Biochemist: Our target is a phosphoribosylpyrophosphate synthetase from Hymenobacteraceae, or possibly one domain of it, and the binder is an 85-residue minibinder.

The target sequence is: MELEEFNDLEEALAFLQSQGYTHTFHCDQNGWKCKETGQVYAPDQVALERCHRFQRWRRAHKVAVLYQVSVQDGTKGVIIDCCSTYGNALAGEYLLQMKLRQIKSEASGPLRP

The starting binder is: GPERFFASLESREFRRAARRFVAALSPAQRRFFEHALRRNADPEDKPELIVVIANHIAHRSPSEAVSRATSELQRELAALRRRRQ

The two are predicted to dock like this:
Amino acid sequence: MELEEFNDLEEALAFLQSQGYTHTFHCDQNGWKCKETGQVYAPDQVALERCHRFQRWRRAHKVAVLYQVSVQDGTKGVIIDCCSTYGNALAGEYLLQMKLRQIKSEASGPLRP
Amino acid sequence: GPERFFASLESREFRRAARRFVAALSPAQRRFFEHALRRNADPEDKPELIVVIANHIAHRSPSEAVSRATSELQRELAALRRRRQ
Repeated sequence: MELEEFNDLEEALAFLQSQGYTHTFHCDQNGWKCKETGQVYAPDQVALERCHRFQRWRRAHKVAVLYQVSVQDGTKGVIIDCCSTYGNALAGEYLLQMKLRQIKSEASGPLRP
Repeated sequence: GPERFFASLESREFRRAARRFVAALSPAQRRFFEHALRRNADPEDKPELIVVIANHIAHRSPSEAVSRATSELQRELAALRRRRQ
């Protein structure tokens, strides 16, 4: 199912949570920090599976970019880049360093613990 | 330039959307886009990378033209992924 098919960010998050994407990653000085575990991952240790820019969030016309991600230790989750663009050039650099996961022999991205 | 990068894209519809996106960019945004594209040479990942970069640009420096062109890219990526079945 493509993220484009959801009406808003909240619908997409509920679906991803039901699929095991239960963790949230935030920008940290040394990479992506998992909110739930406190683990920090180097930017290139986070694999991007999908992303989608939503123009409706909390039933309002707000912009957020949802990143569906995973790491090699089996943790799956999301990065949410909401309309707060003012001071986080570092998050931008980290986002561009993520691994892009298209493997011909399938099932390696989100299914790798 | 970006035409060399676009030649490796197999989808005509996605290539057209990518060209329209670049046409909506300022010179500074175009330089950033081209710089960001160099980090990944894998042809199978390039449509996803282009959309990641486009979302970054549209989110950080929004304009109506960039926002519309980014939405078109997202639709074409979804269509491309559906065609792969």

Where do they meet?

Structural biologist: The site spans the target's strands around Arg53, Val65 and Asp81, along with nearby helices and loops. Every structure and binding effect we discuss is a computed prediction rather than a measurement. Each candidate is compared with the parent sequence, meaning the best design up to that point.

Biochemist: How would you rate E44P: does it help, hurt or make no difference?

Structural biologist: It hurts predicted binding. Glu44, in the binder's fourth helix, only grazes target Gln102. The proline candidate cannot be placed reliably on the target, so contacts offer no explanation. Proline lacks a backbone amide hydrogen and restricts the chain, which may disturb the helix.

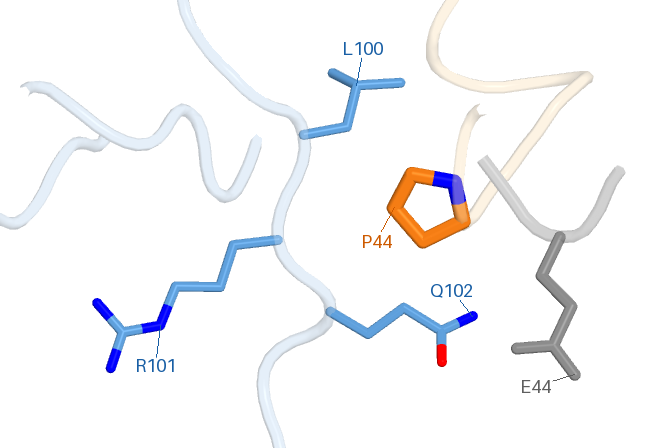
E44P near target Leu100, Arg101 and Gln102, with the old side chain in gray, the new one in orange and target residues in blue. These views use one predicted model apiece and draw its polar contacts as dashes; the description keeps to bonds found in a majority of the models.

Biochemist: Is A78I likely to reinforce the interaction?

Structural biologist: No, it is predicted to undermine it. Ala78, in the binder's fifth helix, rests against target Glu2 and Glu4. Isoleucine yields no trustworthy bound arrangement, so I can only suggest that its branched side chain is too bulky there.

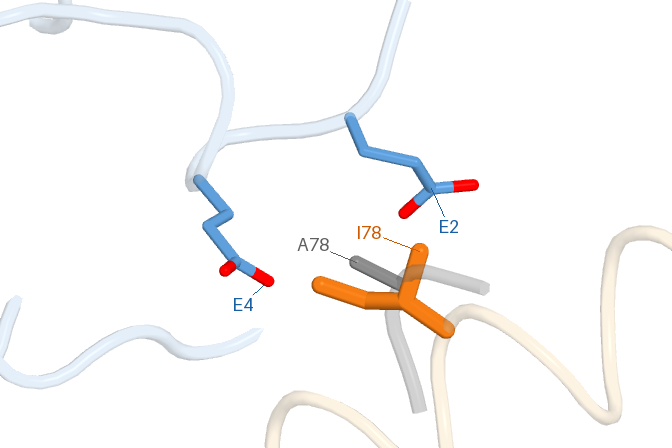
A78I beside target Glu2 and Glu4.

Biochemist: Would you keep H59L or drop it?

Structural biologist: Keep it; predicted binding improves greatly. His59, in the binder's fourth helix, lies against target Val63, Val65, Asp81, Cys82 and Cys83, and hydrogen bonds to the side chain and backbone of Asp81. Leucine gives up those bonds but keeps the same neighbors. I infer that this patch of valines and cysteines suits a nonpolar side chain better.

Elsewhere, binder Asn55 gains contact with target Cys51, while binder Ser67 and Ser71 gain hydrogen bonds to target Gln55 and Arg53, respectively. This candidate becomes the parent sequence.

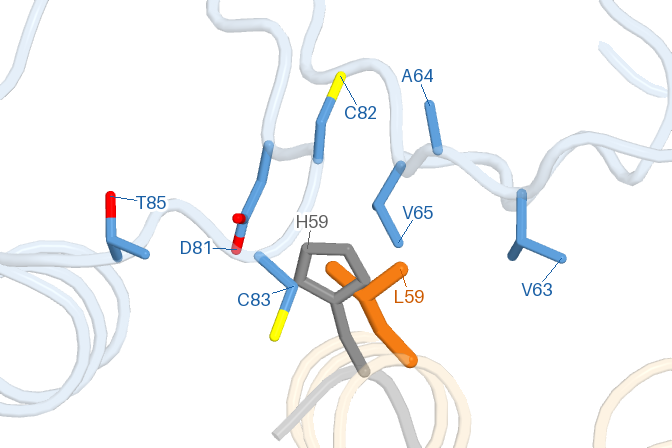
H59L among target Val63, Val65, Asp81, Cys82 and Cys83.

Biochemist: Is R39H worse at binding than that new parent?

Structural biologist: Yes, it is predicted to be worse. In this parent, Arg39 reaches from a binder loop to form a salt bridge with target Glu93. Histidine makes no lasting contact with the target, plausibly because it is shorter and mostly uncharged.

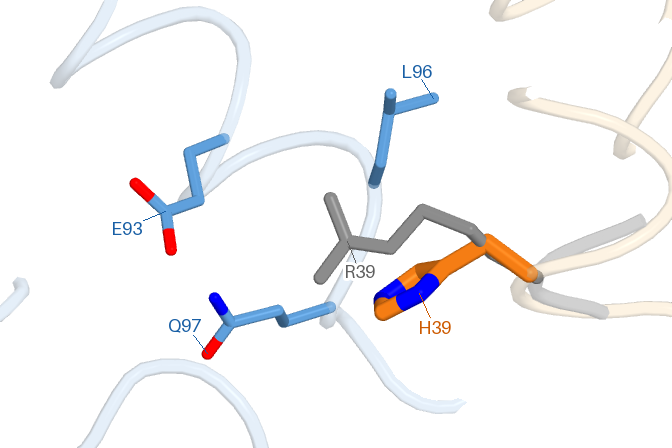
R39H with target Glu93, Leu96 and Gln97.

Biochemist: Is Q85Y helpful, harmful or neutral?

Structural biologist: Harmful, by prediction. Gln85, the binder's last residue, just brushes target Glu2. Tyrosine finds no stable partner, and binder Leu59 loses its contact with target Cys82. The ring seems to add nothing, though the local contacts do not explain that distant loss.

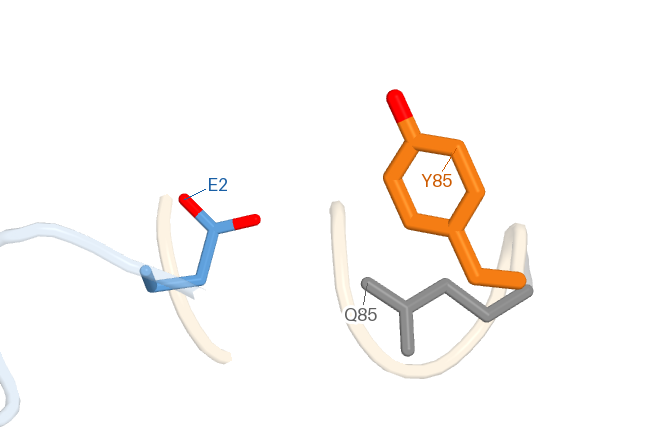
Q85Y near target Glu2, with the old binder overlaid on the new pose.

Biochemist: Should we expect D45V to strengthen the interaction?

Structural biologist: No, predicted binding stays about the same. Asp45, in the binder's fourth helix, leans on target Leu100, whereas valine has no consistent contact. That suggests this particular contact contributes little here. The parent sequence keeps its aspartate.

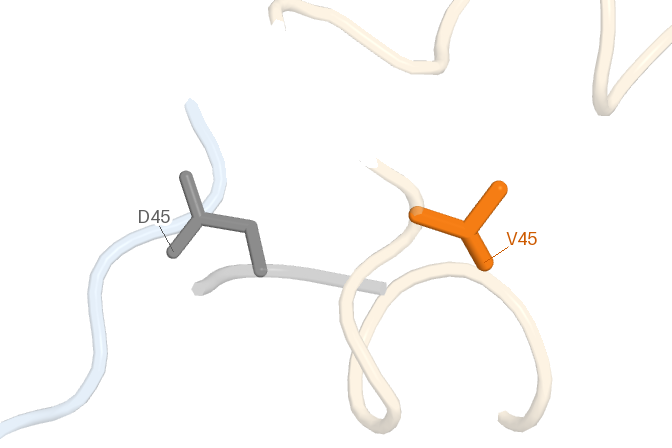
D45V, with the old binder overlaid on the new pose and no target residue close enough to draw.

Biochemist: Keep or drop E48R?

Structural biologist: Drop it; modelled binding suffers. Glu48, in the binder's fourth helix, touches target Leu100. Arginine retains that contact, adds target Leu48, and hydrogen bonds to the backbone of target Leu48, Glu49 and Arg101. Those gains do not explain the result. Perhaps immobilizing a long, charged side chain and stripping away its water costs more than the bonds repay.

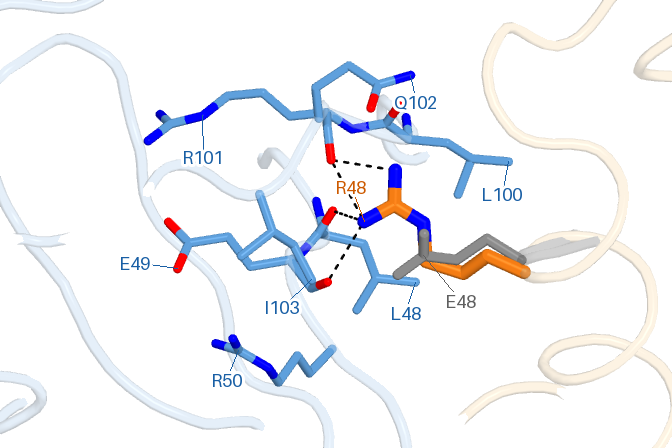
E48R among target Leu48, Glu49, Arg50, Leu100 and Arg101.

Biochemist: Does R39L bind less well than the parent sequence?

Structural biologist: Yes, it is expected to. The binder loop loses its salt bridge to target Glu93, and leucine settles against nothing on the target. A new contact between binder His56 and target Gly92 does not make up the difference. Since histidine also falls short, arginine's reach and charge probably matter here.

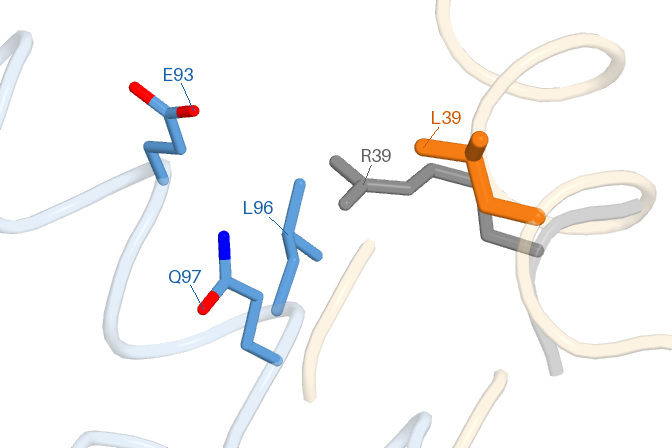
R39L with target Glu93, Leu96 and Gln97.

Biochemist: How does A78P rate?

Structural biologist: It hurts predicted binding badly. Binder Ala78 sits against target Glu2 and Glu4, but proline only skims Glu4. Binder Val52 and Asn55 also lose contact with target Cys51, as does binder Ala58 with target Arg53. Proline may distort the fifth helix and unsettle the neighboring one. Together with isoleucine, it suggests a need for a small residue that favors a helix.

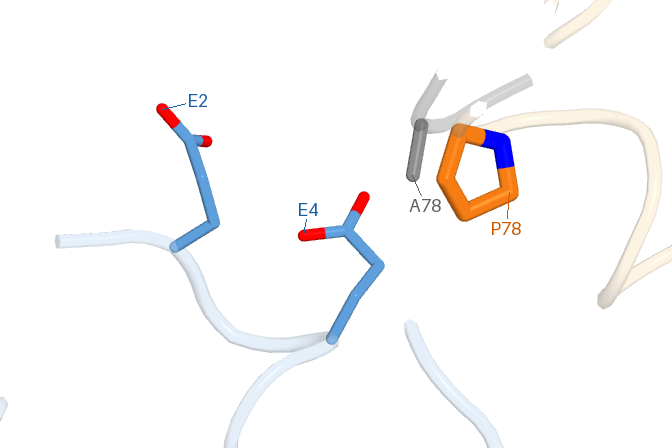
A78P beside target Glu2 and Glu4.

Biochemist: Is the interaction likely to be reinforced by S67D?

Structural biologist: No, the prediction has it severely undermined. Ser67, in the binder's fifth helix, hydrogen bonds to target Arg53 and Gln55, and its backbone also bonds to Arg53. Aspartate replaces this network with a salt bridge to Arg53.

Binder Arg60 gains a bond to the backbone of target Asn88, and binder Arg82 a salt bridge to target Glu4, but binder Val52, Asn55 and Ala58 lose their packing against target Cys51 or Arg53. A small hydroxyl apparently fits better than a complementary charge.

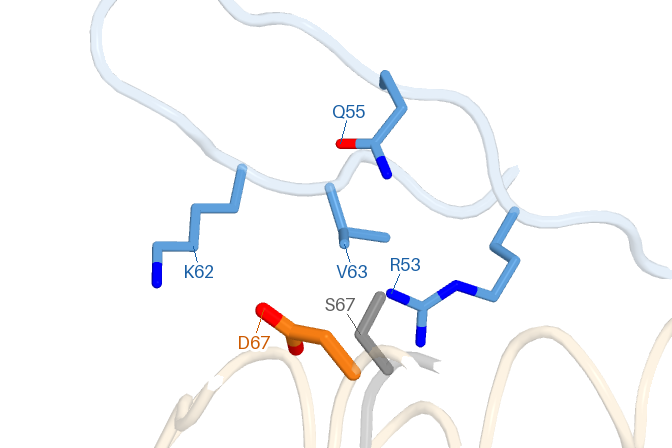
S67D with target Arg53, Gln55, Lys62 and Val63.

Biochemist: Would you hold on to S71E?

Structural biologist: Drop it; predicted binding suffers greatly. Binder Ser71, one turn farther along that helix, hydrogen bonds to target Arg53. Glutamate merely lies against the arginine without forming a salt bridge. Binder Ala36 also loses target Leu96, and binder Val52 and Asn55 lose target Cys51. The longer side chain may keep the binder from seating closely.

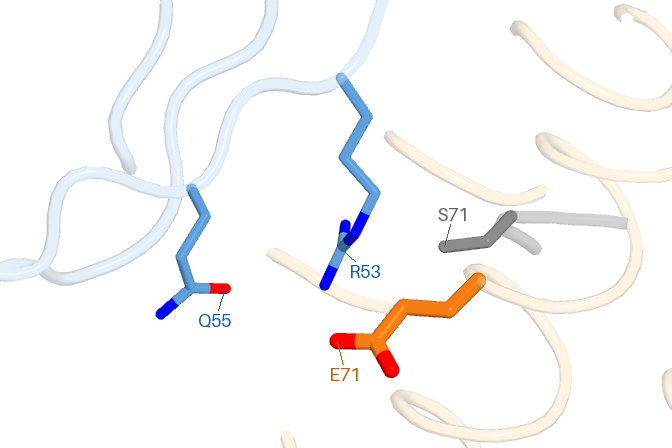
S71E near target Arg53 and Gln55.

Biochemist: Is R82E a poorer binder than the parent?

Structural biologist: Yes, it is predicted to be poorer. Arg82, late in the binder's fifth helix, forms a salt bridge with target Glu5. Glutamate holds no steady contact, and although binder Glu48 gains a bond to the backbone of target Cys51, that does not compensate. With target Glu2 and Glu4 also nearby, a negative charge is probably repelled.

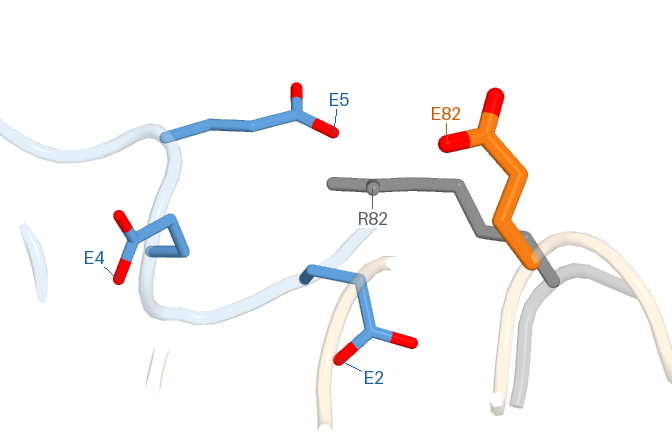
R82E near target Glu2, Glu4 and Glu5.

Biochemist: Does R60Q help, hurt or leave things unchanged?

Structural biologist: It hurts a great deal in the prediction. Arg60, in the binder's fourth helix, forms a salt bridge with target Asp81, while neutral glutamine only grazes target Asn88. Binder Val52 and Asn55 lose target Cys51, and binder Ser67 loses its bond to target Gln55, although binder Arg82 gains a salt bridge to target Glu4. The charge pair with Asp81 may hold the surrounding interface in position.

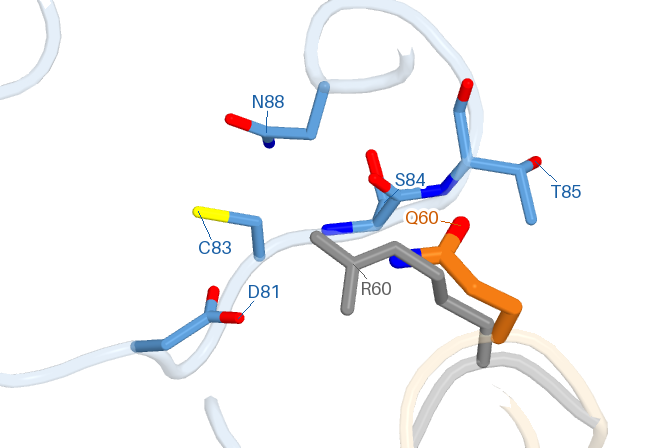
R60Q with target Asp81, Cys83, Thr85 and Asn88.

Biochemist: Is L77Y likely to strengthen the interaction?

Structural biologist: Yes, it is predicted to. Leu77, in the binder's fifth helix, has no persistent target contact, whereas tyrosine lightly touches target Glu49, Arg50 and Cys51. Its length and hydroxyl may suit that partly polar surface.

Binder Glu48 also gains target Leu48, and binder His56 gains target Gly92 and Leu96. Meanwhile, binder Ala36 loses target Leu96, and binder Val52 and Asn55 lose target Cys51, so the cause of the improvement is uncertain. L77Y joins H59L in the parent sequence.

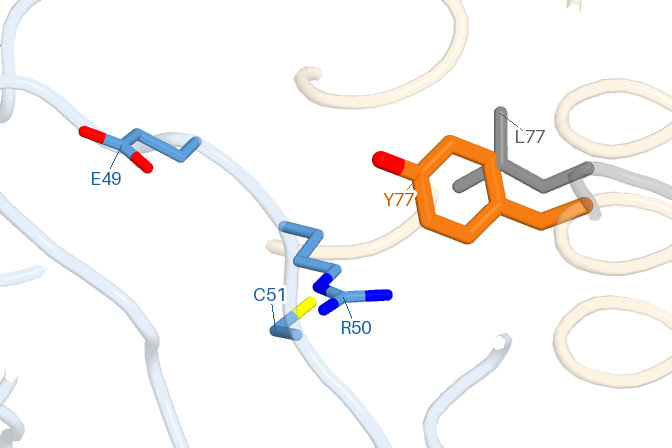
L77Y beside target Glu49, Arg50 and Cys51.

Biochemist: Would you keep or drop E48F?

Structural biologist: Keep it; computed binding improves. In the current parent, binder Glu48 rests on target Leu48. Phenylalanine spreads across target Leu48, Glu49, Arg50, Leu100 and Gln102. An uncharged ring plausibly covers these leucines more favorably than glutamate or arginine, though the arginine candidate has a different parent.

The binder also shifts. Its Arg39 trades the salt bridge with target Glu93 for contact with target Leu100 and bonds to the backbone of target Leu96 and Met98, while binder Asn40 and His56 let go of Leu96. E48F is carried forward.

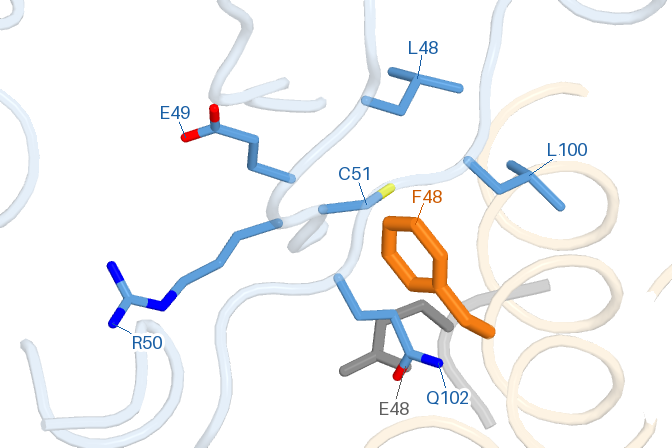
E48F among target Leu48, Glu49, Arg50, Leu100 and Gln102.

Biochemist: Is Q74Y worse at binding than this parent?

Structural biologist: Yes, it is predicted to be far worse. Gln74, in the binder's fifth helix, nestles against target His52 and Arg53, hydrogen bonding to the His52 side chain and the Arg53 backbone. Tyrosine still bonds to His52, touches target Glu4 and bonds to the backbone of target Cys51, but it loses Arg53.

Binder Ala58 loses that arginine too, and binder Glu44 and Asp45 lose their bonds to target Gln102. The ring probably cannot reproduce the geometry of glutamine's amide, which can both donate and accept hydrogen bonds.

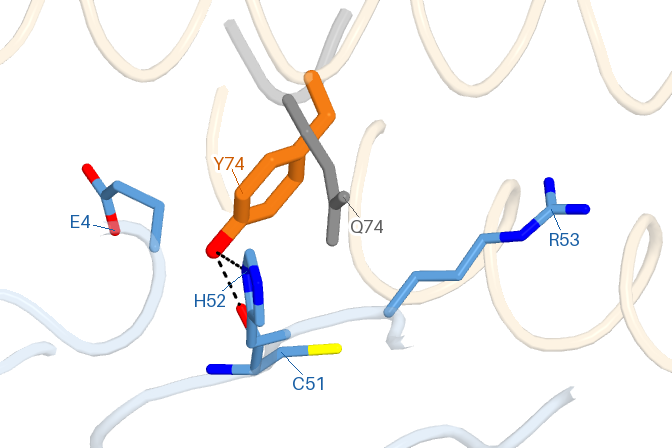
Q74Y with target Glu4, Cys51, His52 and Arg53.

Biochemist: Which candidate ranks best overall?

Structural biologist: H59L+L77Y+E48F, which is predicted to bind far better than the start and has a confidently modelled interface.

Its sequence is: GPERFFASLESREFRRAARRFVAALSPAQRRFFEHALRRNADPEDKPFLIVVIANHIALRSPSEAVSRATSELQREYAALRRRRQ

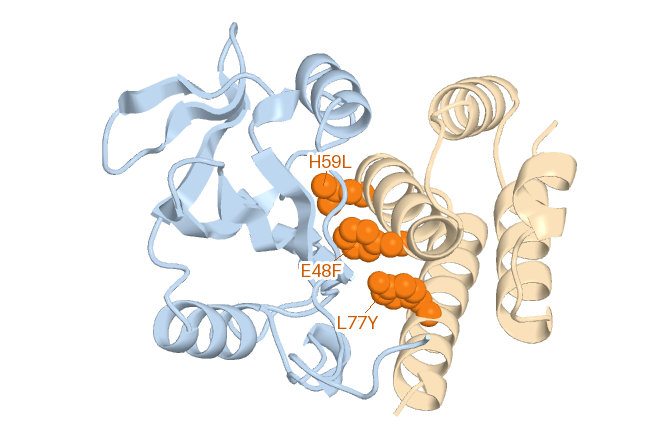
The whole final complex, with the target in pale blue, the binder in pale orange and the side chains of H59L+L77Y+E48F as orange spheres.

Biochemist: So what does this target want from a binder?

Structural biologist: The predictions favor an interface carried mainly by the binder's fourth and fifth helices. They prefer nonpolar side chains at binder position 59, with leucine against the target's valines and cysteines, and at 48, with phenylalanine against its leucines. They also favor binder Tyr77, which hydrogen bonds to target Gln102 in the final model.

Around target His52, Arg53 and Gln55, they favor the neutral hydrogen bonding of binder Ser67, Ser71 and Gln74. Binder Arg60 and Arg82 supply positive charge opposite target Asp81 and Glu5, binder Arg39 supplies reach from its loop, and binder Ala78 is best left small.

They disfavor proline at binder positions 44 and 78, acidic side chains at 67, 71 and 82, loss of the charge at 60, and extra bulk at 74, 78 or 85. A new salt bridge or hydrogen bond is not enough to improve predicted binding, so judge each mutation by how the whole interface responds.